# A minibinder on the surface of outer membrane porin F

The binder covers a patch of bacterial outer membrane porin F where loops run between short helices. Arginines and acidic residues are scattered across this surface, with small nonpolar side chains and a tyrosine among them.

Target sequence: MAEDLARFGRTRVYGINFDTDSAVIRAESKAVLDRIVTLLKADGSLKITVEGHTDNTGSLARNKALSQERADAVKAYLVKGGVDGARLRSVGYGSEKPVGNNGTAAGRAQNRRVELAKS

Starting sequence of the 92-residue minibinder: MSKKEKKLAKKLTKAIDKKFGKKYKKNYSKEEKEELLEILRISFEQYGFEEKVPKEYIEEIAAMILNGYEDFVPEKDRKELYKLIIEVLKKQ

Structure prediction before any mutation:
């Protein structure tokens, strides 16, 4: 996570899970979210865009809106964890930026992700 | 990549199949193995795991694995599935 941000200016985050068709963060996401909080508190110079991404199930418009709401929920979690909100932006890309094959369950799981990008 | 990742994937799919296979008339050991291998390969490479998932990463890796089952286990059983994945990882 920190190494990828330093080398590539971004990292893919898996394990932030939401209820179906919802921006409600599921409880099993706490471990990875708390790791992000720790990383951002350890380096106060980081400014981060939280990017929401979906697989291709559903409409483009719905996926864009849903991914924005999910990115906002993740940002809110980080702020509640003590990260200064001025360091954070949130954006939803819906299904527009796939990294896996949407024709397979494994590829869809890879696409259902949050990314952190240096601002 | 490693025999350890394949062994863990086999344990996980067998446990999931035993728990949910009859309930949902699916063979998780056959259908889910490739996805589990991919998740484990990414995790071991990204985190630098050598032999097994370290204790401090078990919950995070279980959440990643759980997400990979979104298409295969109904939402109402996700909490039970999460606990099962945790149990298997702890016994590794």
């Amino acid at each position: 996570m920190a190494e990828d941000l330093a080398r590539f200016g971004r990292t893919r985050v898996y394990g932030i899970n939401f209820d179906t068709d919802s921006a409600v963060i599921r409880a099993e996401s706490k471990a990875v979210l708390d790791r992000i909080v720790t990383l951002l508190k350890a380096d106060g110079s980081l400014k981060i865009t939280v990017e929401g991404h979906t697989d291709n199930t559903g409409s483009l418009a719905r996926n864009k809106a849903l991914s924005q709401e999910r990115a906002d929920a993740v940002k809110a979690y980080l702020v509640k964890g003590g990260v200064d909100g001025a360091r954070l932006r949130s954006v939803g890309y819906g299904s527009e930026k796939p990294v896996g094959n949407n024709g397979t369950a494994a590829g869809r799981a890879q696409n259902r992700r949050v990314e952190l990008a240096k601002s | 990549m490693s025999k350890k990742e394949k062994k863990l994937a086999k344990k996980l799919t067998k446990a999931i199949d035993k728990k949910f296979g009859k309930k949902y008339k699916k063979n998780y050991s056959k259908e889910e193995k490739e996805e589990l291998l991919e998740i484990l390969r990414i995790s071991f490479e990204q985190y630098g795991f050598e032999e097994k998932v370290p204790k401090e990463y078990i919950e995070e890796i279980a959440a990643m694995i759980l997400n990979g089952y979104e298409d295969f286990v109904p939402e109402k059983d996700r909490k039970e599935l999460y606990k099962l994945i945790i149990e298997v990882l702890k016994k590794q």

At the outset, binder helix 2 rests on target A105 and A106, while helix 3 lies along target Y14, E28, V32 and R35. The following loop meets target R108 and R112, and helix 4 reaches target D19, T20 and R26.

All structures and binding effects here are computed estimates that await experimental confirmation. Each trial modifies the current lead, the best design so far, and its substitutions are carried forward only if the variant becomes the lead.

## The acidic residues and their neighbours

Trial 1 makes E75→Q in helix 4, where the glutamate hydrogen-bonds to target T20 and lies near the like charge of target D19. Per the model, the substitution probably does not alter affinity. Q75 hydrogen-bonds to both target residues and rests against D19. Although this looks more complementary, it brings no evident advantage, and the starting design remains the lead.

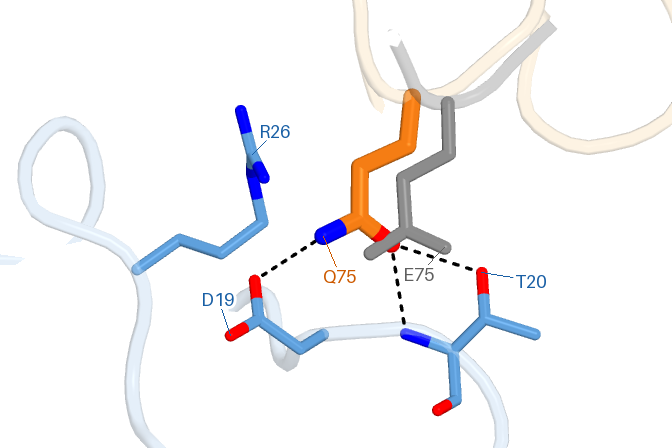
Binder E75→Q, with the old side chain in gray, the new one in orange, and target D19, T20 and R26 in blue. Only one of the repeated predictions is pictured each time, with dashes for its possible hydrogen bonds; the text follows the consensus of the predictions, so the two can differ.

Trial 2 makes E59→Y/L66→H in helix 3. Binder E59 only grazes target A31, while L66 rests on target E28. The variant's predicted binding is weaker than that of the current lead. Y59 stays marginal, H66 hydrogen-bonds to target E28, and helix 2 gains contacts. The new bonds may not repay the cost of partly burying a polar ring, but either substitution could be responsible.

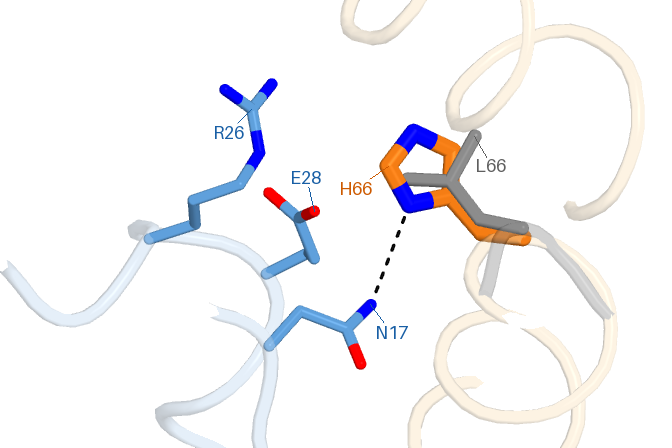
Binder L66→H beside target N17, R26 and E28.

Trial 3 makes E70→Q in the loop, where the glutamate lies against target R112 and forms a salt bridge with it. Predicted affinity improves, and the variant becomes the lead. Q70 stays against the arginine without the charge pairing. The contacts do not explain the gain, though a neutral amide may be cheaper to desolvate or may ease repulsion from neighbouring binder D71.

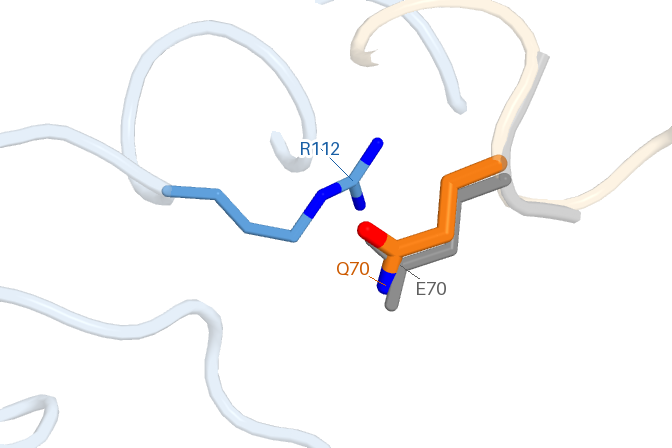
Binder E70→Q beside target R112.

Trial 4 makes E75→K, reversing the charge that sits near target D19. The computed verdict on binding is unfavorable. Binder K75 and R78 both form salt bridges with D19, so the contacts alone would suggest the opposite. Since neither glutamine nor lysine helps, the apparent repulsion at this position is probably not what limits the design.

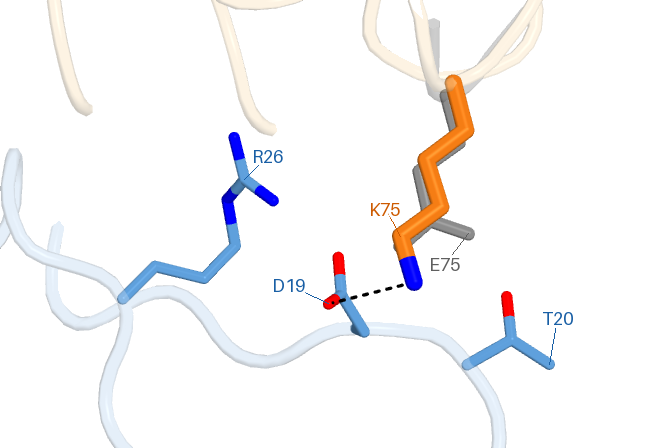
Binder E75→K with target D19, T20 and R26.

Trial 5 makes R78→W in helix 4, replacing an arginine close to the like charge of target R26. Per the model, binding moves neither up nor down, and the lead is unchanged. W78 settles against R26, and binder E35, E38 and I39 gain contacts around target A105 and A106. An indole is generally a good partner for arginine, but here it is not enough alone.

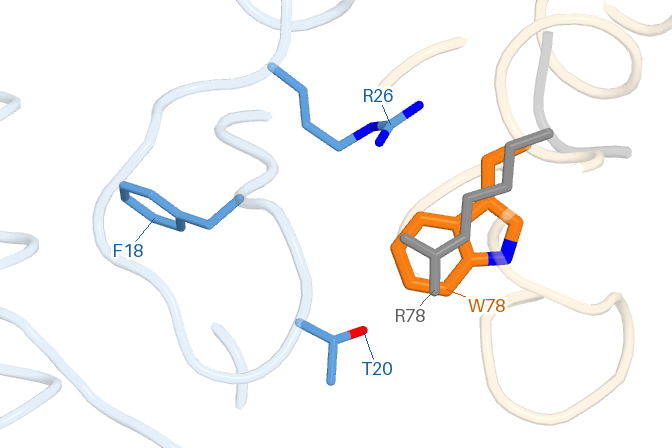
Binder R78→W with target F18, T20 and R26.

## The central helices and their flanks

Trial 6 makes E60→Y/A63→N in helix 3. Binder E60 lies against target V32 and R35 and forms a salt bridge with the latter. Binder A63 fits against target G15 and E28, its backbone hydrogen-bonded to target N17. Per the model, the pair probably lowers affinity sharply. No reliable bound arrangement emerges, so new contacts cannot be assigned. Loss of the salt bridge and crowding of the alanine's close fit are both plausible causes.

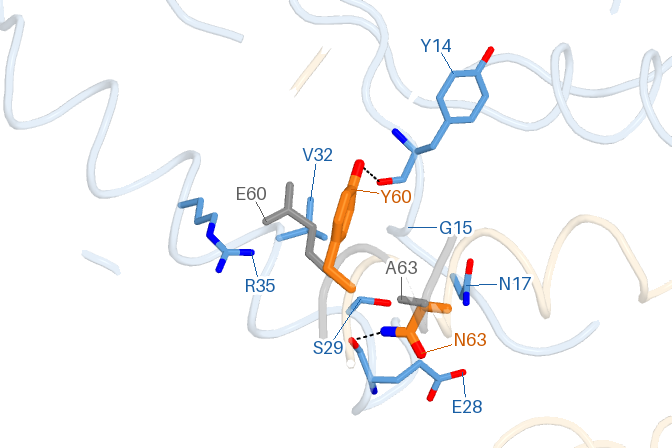
Binder E60→Y/A63→N with target Y14, G15, N17, E28, S29, V32 and R35.

Trial 7 makes S43→A at a helix 2 position with no persistent target contact. This variant's modelled binding is on par with that of the current lead, which stays in place. The alanine does not engage the target either, suggesting that the serine hydroxyl matters little to recognition.

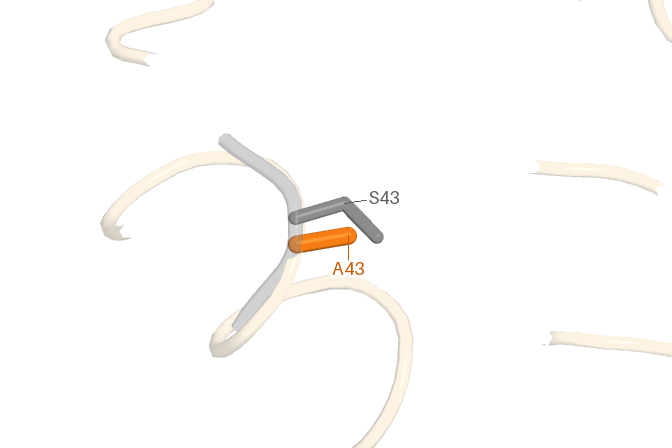
Binder S43→A, with no target residue near enough to draw.

Trial 8 makes Q46→M/Y57→F/R78→L/Y82→L. Binder Q46 hydrogen-bonds to target T11 and the backbone of target R12. Binder Y57 leans on target R35, R78 lies near target R26, and Y82 covers target E28. Predicted affinity worsens greatly. The binder shifts, leaving M46 just brushing target Y14 and the other new side chains without lasting contact. Methionine cannot reproduce the glutamine's hydrogen bonds, which may help set the binder's position, but no single substitution is isolated.

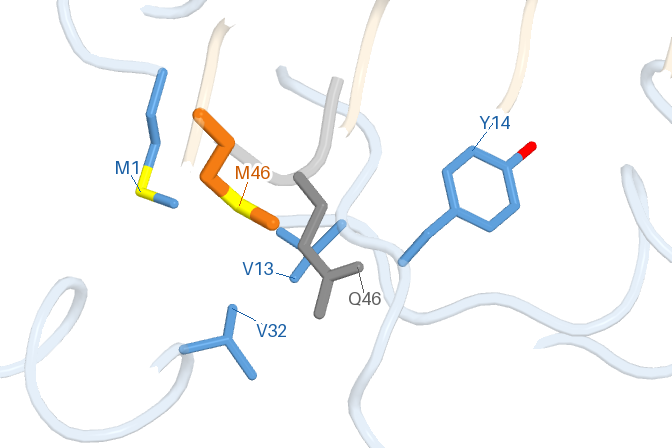
Binder Q46→M, with the old binder laid onto the new pose, beside target M1, V13, Y14 and V32.

Trial 9 makes I42→V/E56→L/E60→K/D71→T. Binder I42 touches target Q110, and E56 skims target R35. Binder E60 rests on target V32 and pairs with R35, while D71 forms salt bridges with target R108 and R112. The computed verdict on binding is strongly unfavorable. The binder can no longer be placed with confidence. A likely reason is that target arginines lose their acidic partners, with a lysine now put where R35 was paired.

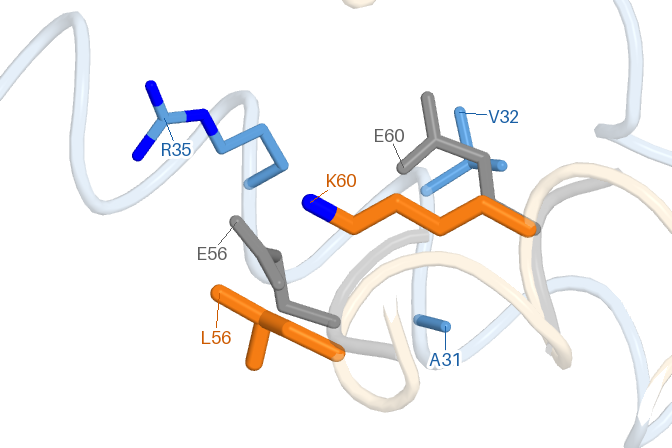
Binder E56→L/E60→K with target A31, V32 and R35.

## Around the target's arginines

Trial 10 makes Y28→F/L66→V/R78→W/I86→V. Binder Y28 and I86 have no stable target contact, L66 rests on target E28, and R78 neighbours target R26. Per the model, binding moves upward, and all four substitutions enter the lead.

W78 lies against target R26, V66 only brushes target N17 and E28, and F28 and V86 remain disengaged. Helix 2 gains contacts with target A106, while some contacts with target R35 and R112 disappear. Because R78→W alone was neutral, the gain probably requires at least one of its companions, perhaps through a small change in how the helices sit.

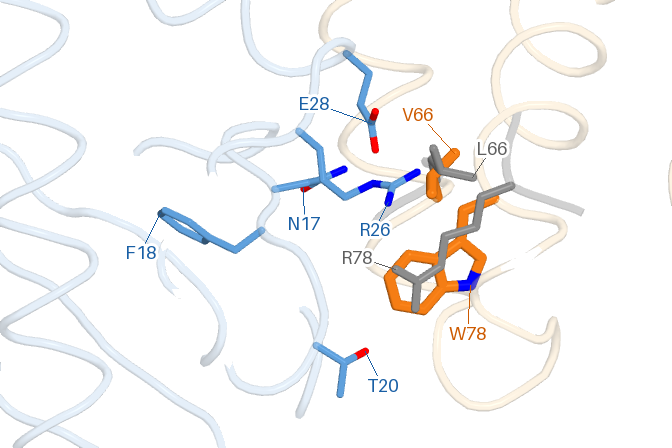
Binder L66→V/R78→W with target N17, F18, T20, R26 and E28.

Trial 11 makes E59→G/V66→F. Both old residues touch lightly, E59 at target A31 and V66 at target N17 and E28. Per the model, the pair probably lowers affinity by a large margin. G59 remains peripheral, and F66 presses against target N17, R26 and E28. Binder D71 trades target R108 for R112, and E75 loses its bond to the backbone of target T20. The bulky ring may displace neighbouring contacts, and glycine may destabilize helix 3.

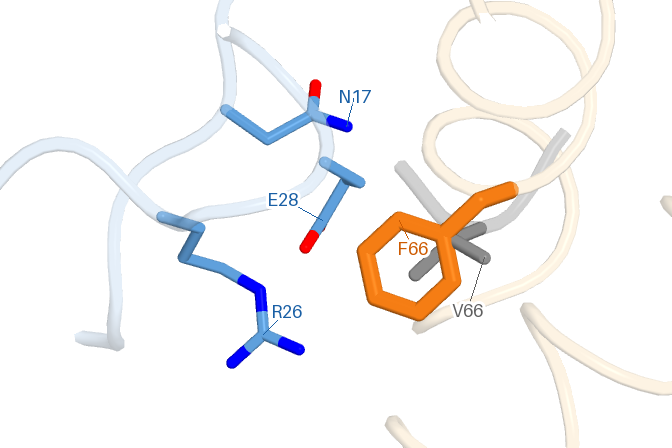
Binder V66→F beside target N17, R26 and E28.

Trial 12 makes Y57→R/Q70→R. Binder Y57 leans on target R35, while Q70 both touches and hydrogen-bonds to target R112. The variant's predicted binding is level with that of the current lead, and it is not adopted. Each new arginine sits near the corresponding target arginine, and binder Q46 and E56 lose hydrogen bonds. The contacts do not explain this tolerance, though solvent may screen the charges.

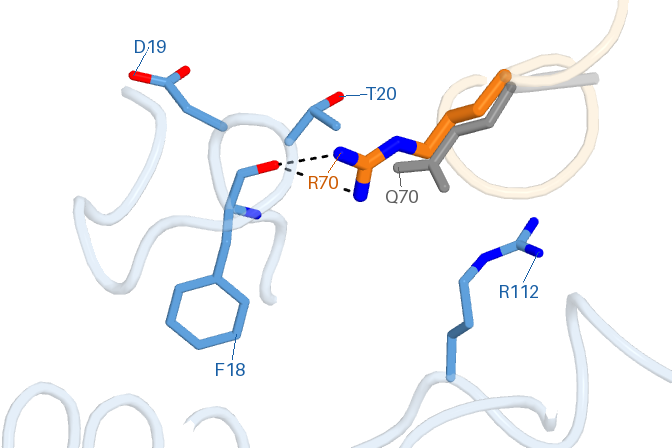
Binder Q70→R with target F18, D19, T20 and R112.

Trial 13 makes T13→S/W78→R. Binder T13, in helix 1, has no regular target contact, whereas W78 lies on target R26. Expected affinity worsens. S13 stays uninvolved, R78 only skims target T20 and R26, and binder I39 loses contact with target A106 as E35 gains it. Tryptophan may matter more in this background than in trial 5, although an effect of serine on helix 1 cannot be excluded.

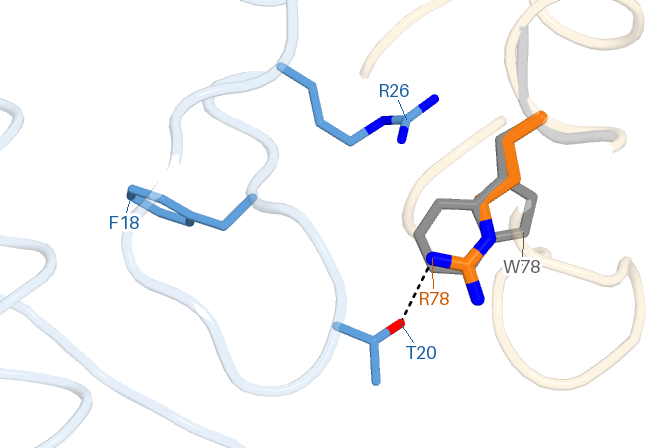
Binder W78→R with target F18, T20 and R26.

## The periphery and the alanine patch

Trial 14 makes E51→K in a binder loop that has no sustained contact with the target. The computed verdict on binding is favorable, and K51 joins the lead. The lysine makes no lasting contact either, and binder E35 loses contacts with target A105 and A106. The interface offers no explanation, so an indirect effect on charge balance or loop shape is possible.

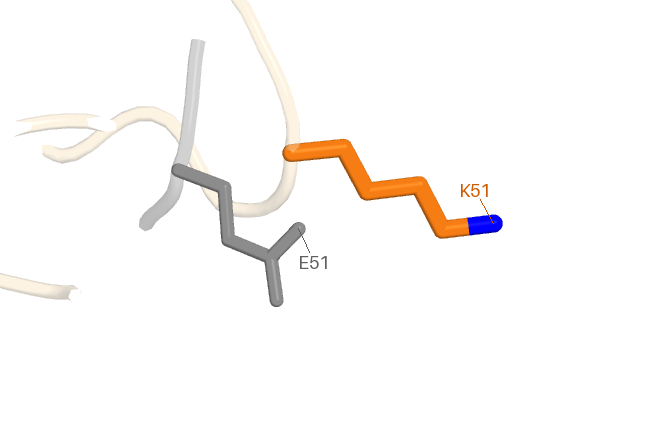
Binder E51→K, with no target residue close enough to show.

Trial 15 makes Y69→F in helix 3, at another position without a consistent target partner. Per the model, binding moves downward. F69 likewise stays off the target, and binder E35 regains contact with target A105. Neither observation accounts for the loss; the hydroxyl may instead support the binder's own structure.

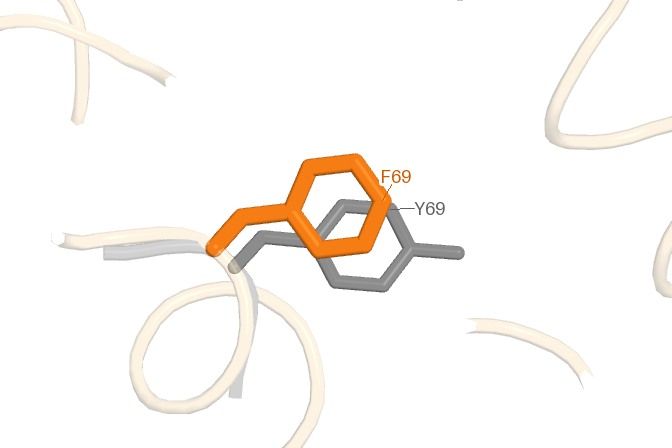
Binder Y69→F, with no target residue within drawing range.

Trial 16 makes E38→L/E59→D/F72→Y/Y82→L. Binder E38 and F72 rest on target A106 and A105 respectively, E59 grazes target E28 and A31, and Y82 covers target E28. Per the model, the set probably lowers affinity substantially. Y72 and L82 keep their predecessors' partners, while L38 and D59 make only glancing contact. Binder E35 moves onto the alanines, but I39 loses its packing on target A106 and Q46 its packing on target Y14. Helix 2 may be less well seated, though the cause cannot be assigned to one substitution.

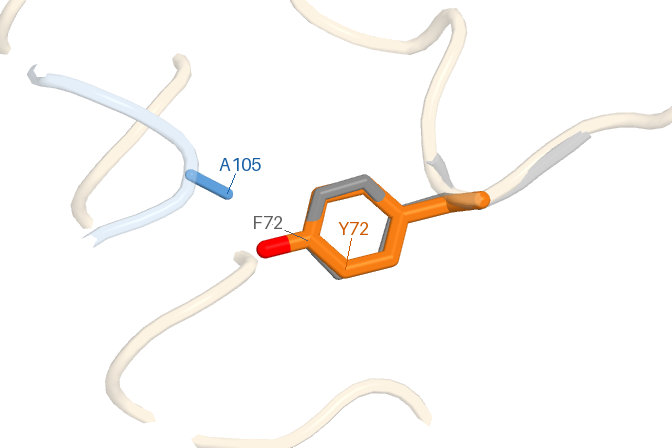
Binder F72→Y beside target A105.

## The edge beside target R35

Trial 17 makes E32→S/Y57→F. Binder E32, in helix 2, has no persistent target contact, and Y57 leans on target R35. This variant's predicted binding is stronger than that of the current lead, which it replaces. F57 still lies on R35 and S32 stays disengaged. Binder E75 gains a salt bridge with target R26, and E35 returns to target A105. The tyrosine hydroxyl appears dispensable, but either substitution could supply the gain.

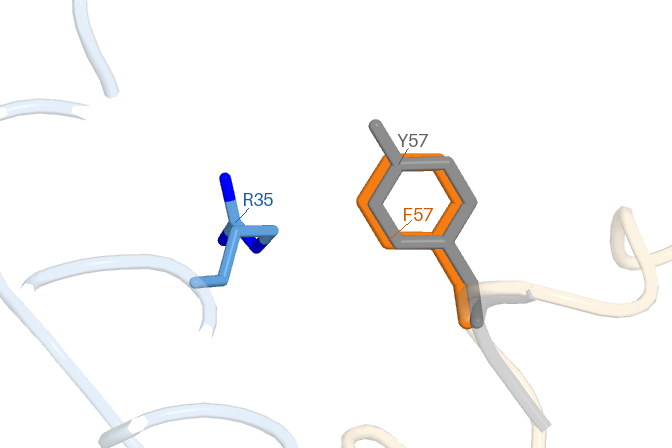
Binder Y57→F beside target R35.

Trial 18 makes F57→Q, replacing the ring that lies on target R35. Predicted affinity is maintained, and the lead keeps F57. Q57 has no lasting target contact, while binder E60 picks up target A31. Together with trial 12, this suggests that an aromatic residue is optional here.

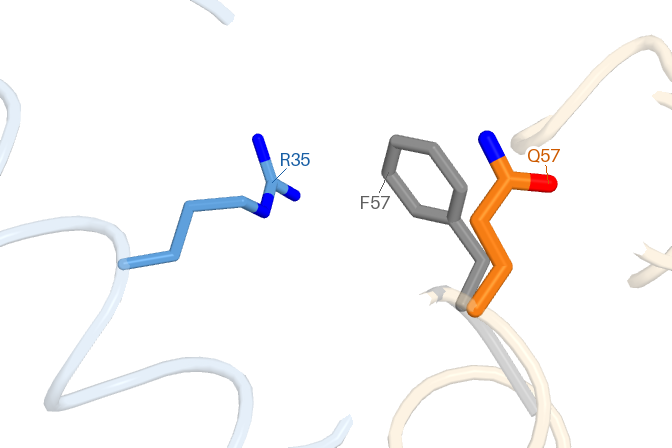
Binder F57→Q beside target R35.

## The assembled interface

The best design is the variant from trial 17, carrying Y28→F/E32→S/E51→K/Y57→F/L66→V/E70→Q/R78→W/I86→V. Its predicted binding is far better than that of the starting design, and its interface is modelled with confidence.

Final sequence: MSKKEKKLAKKLTKAIDKKFGKKYKKNFSKESKEELLEILRISFEQYGFEKKVPKEFIEEIAAMIVNGYQDFVPEKDWKELYKLIVEVLKKQ

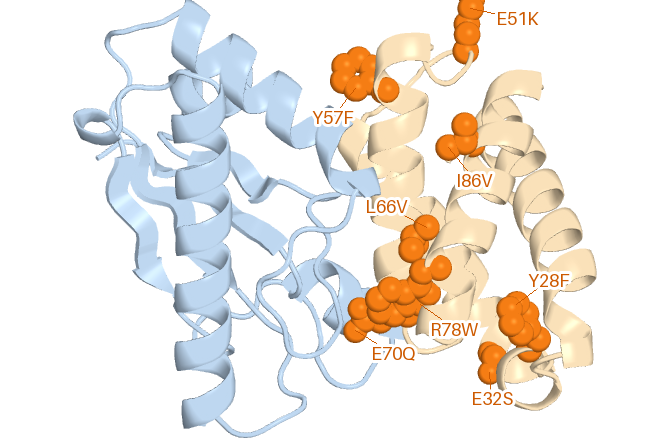
The whole final complex, with the target in pale blue, the binder in pale orange, and side chains that differ from the start as orange spheres.

The predictions favor a binder that keeps acidic side chains at 60 and 71, opposite target R35 and R108. Between them, the small A63 fits against target G15, M64 covers target Y14, and N67 hydrogen-bonds to target R112. Binder Q46 offers an amide to the backbone of target R12, while E35, E38, I39, I42 and F72 supply packing surface for target A105 and A106. These roles are inferred from contacts and combined substitutions, since none of these positions is varied alone.

Around that core, the predictions favor neutral glutamine over glutamate at binder position 70, and glutamate or glutamine over lysine at 75. They also favor a compact valine at 66 in a combination that includes tryptophan at 78, facing target R26, with Y82 retained over target E28. Position 57 accepts varied side chains. Away from the target, lysine at 51 and tyrosine at 69 are preferred for reasons the contacts do not reveal.

The predictions disfavor combinations that remove the acids at binder 60 and 71, enlarge 63, put a ring at 66 while changing 59, or replace Q46 or Y82 with aliphatic residues. They also caution against choosing by charge pairing alone: on this surface, predicted binding rises in one case where a salt bridge is removed and falls in another where salt bridges are added.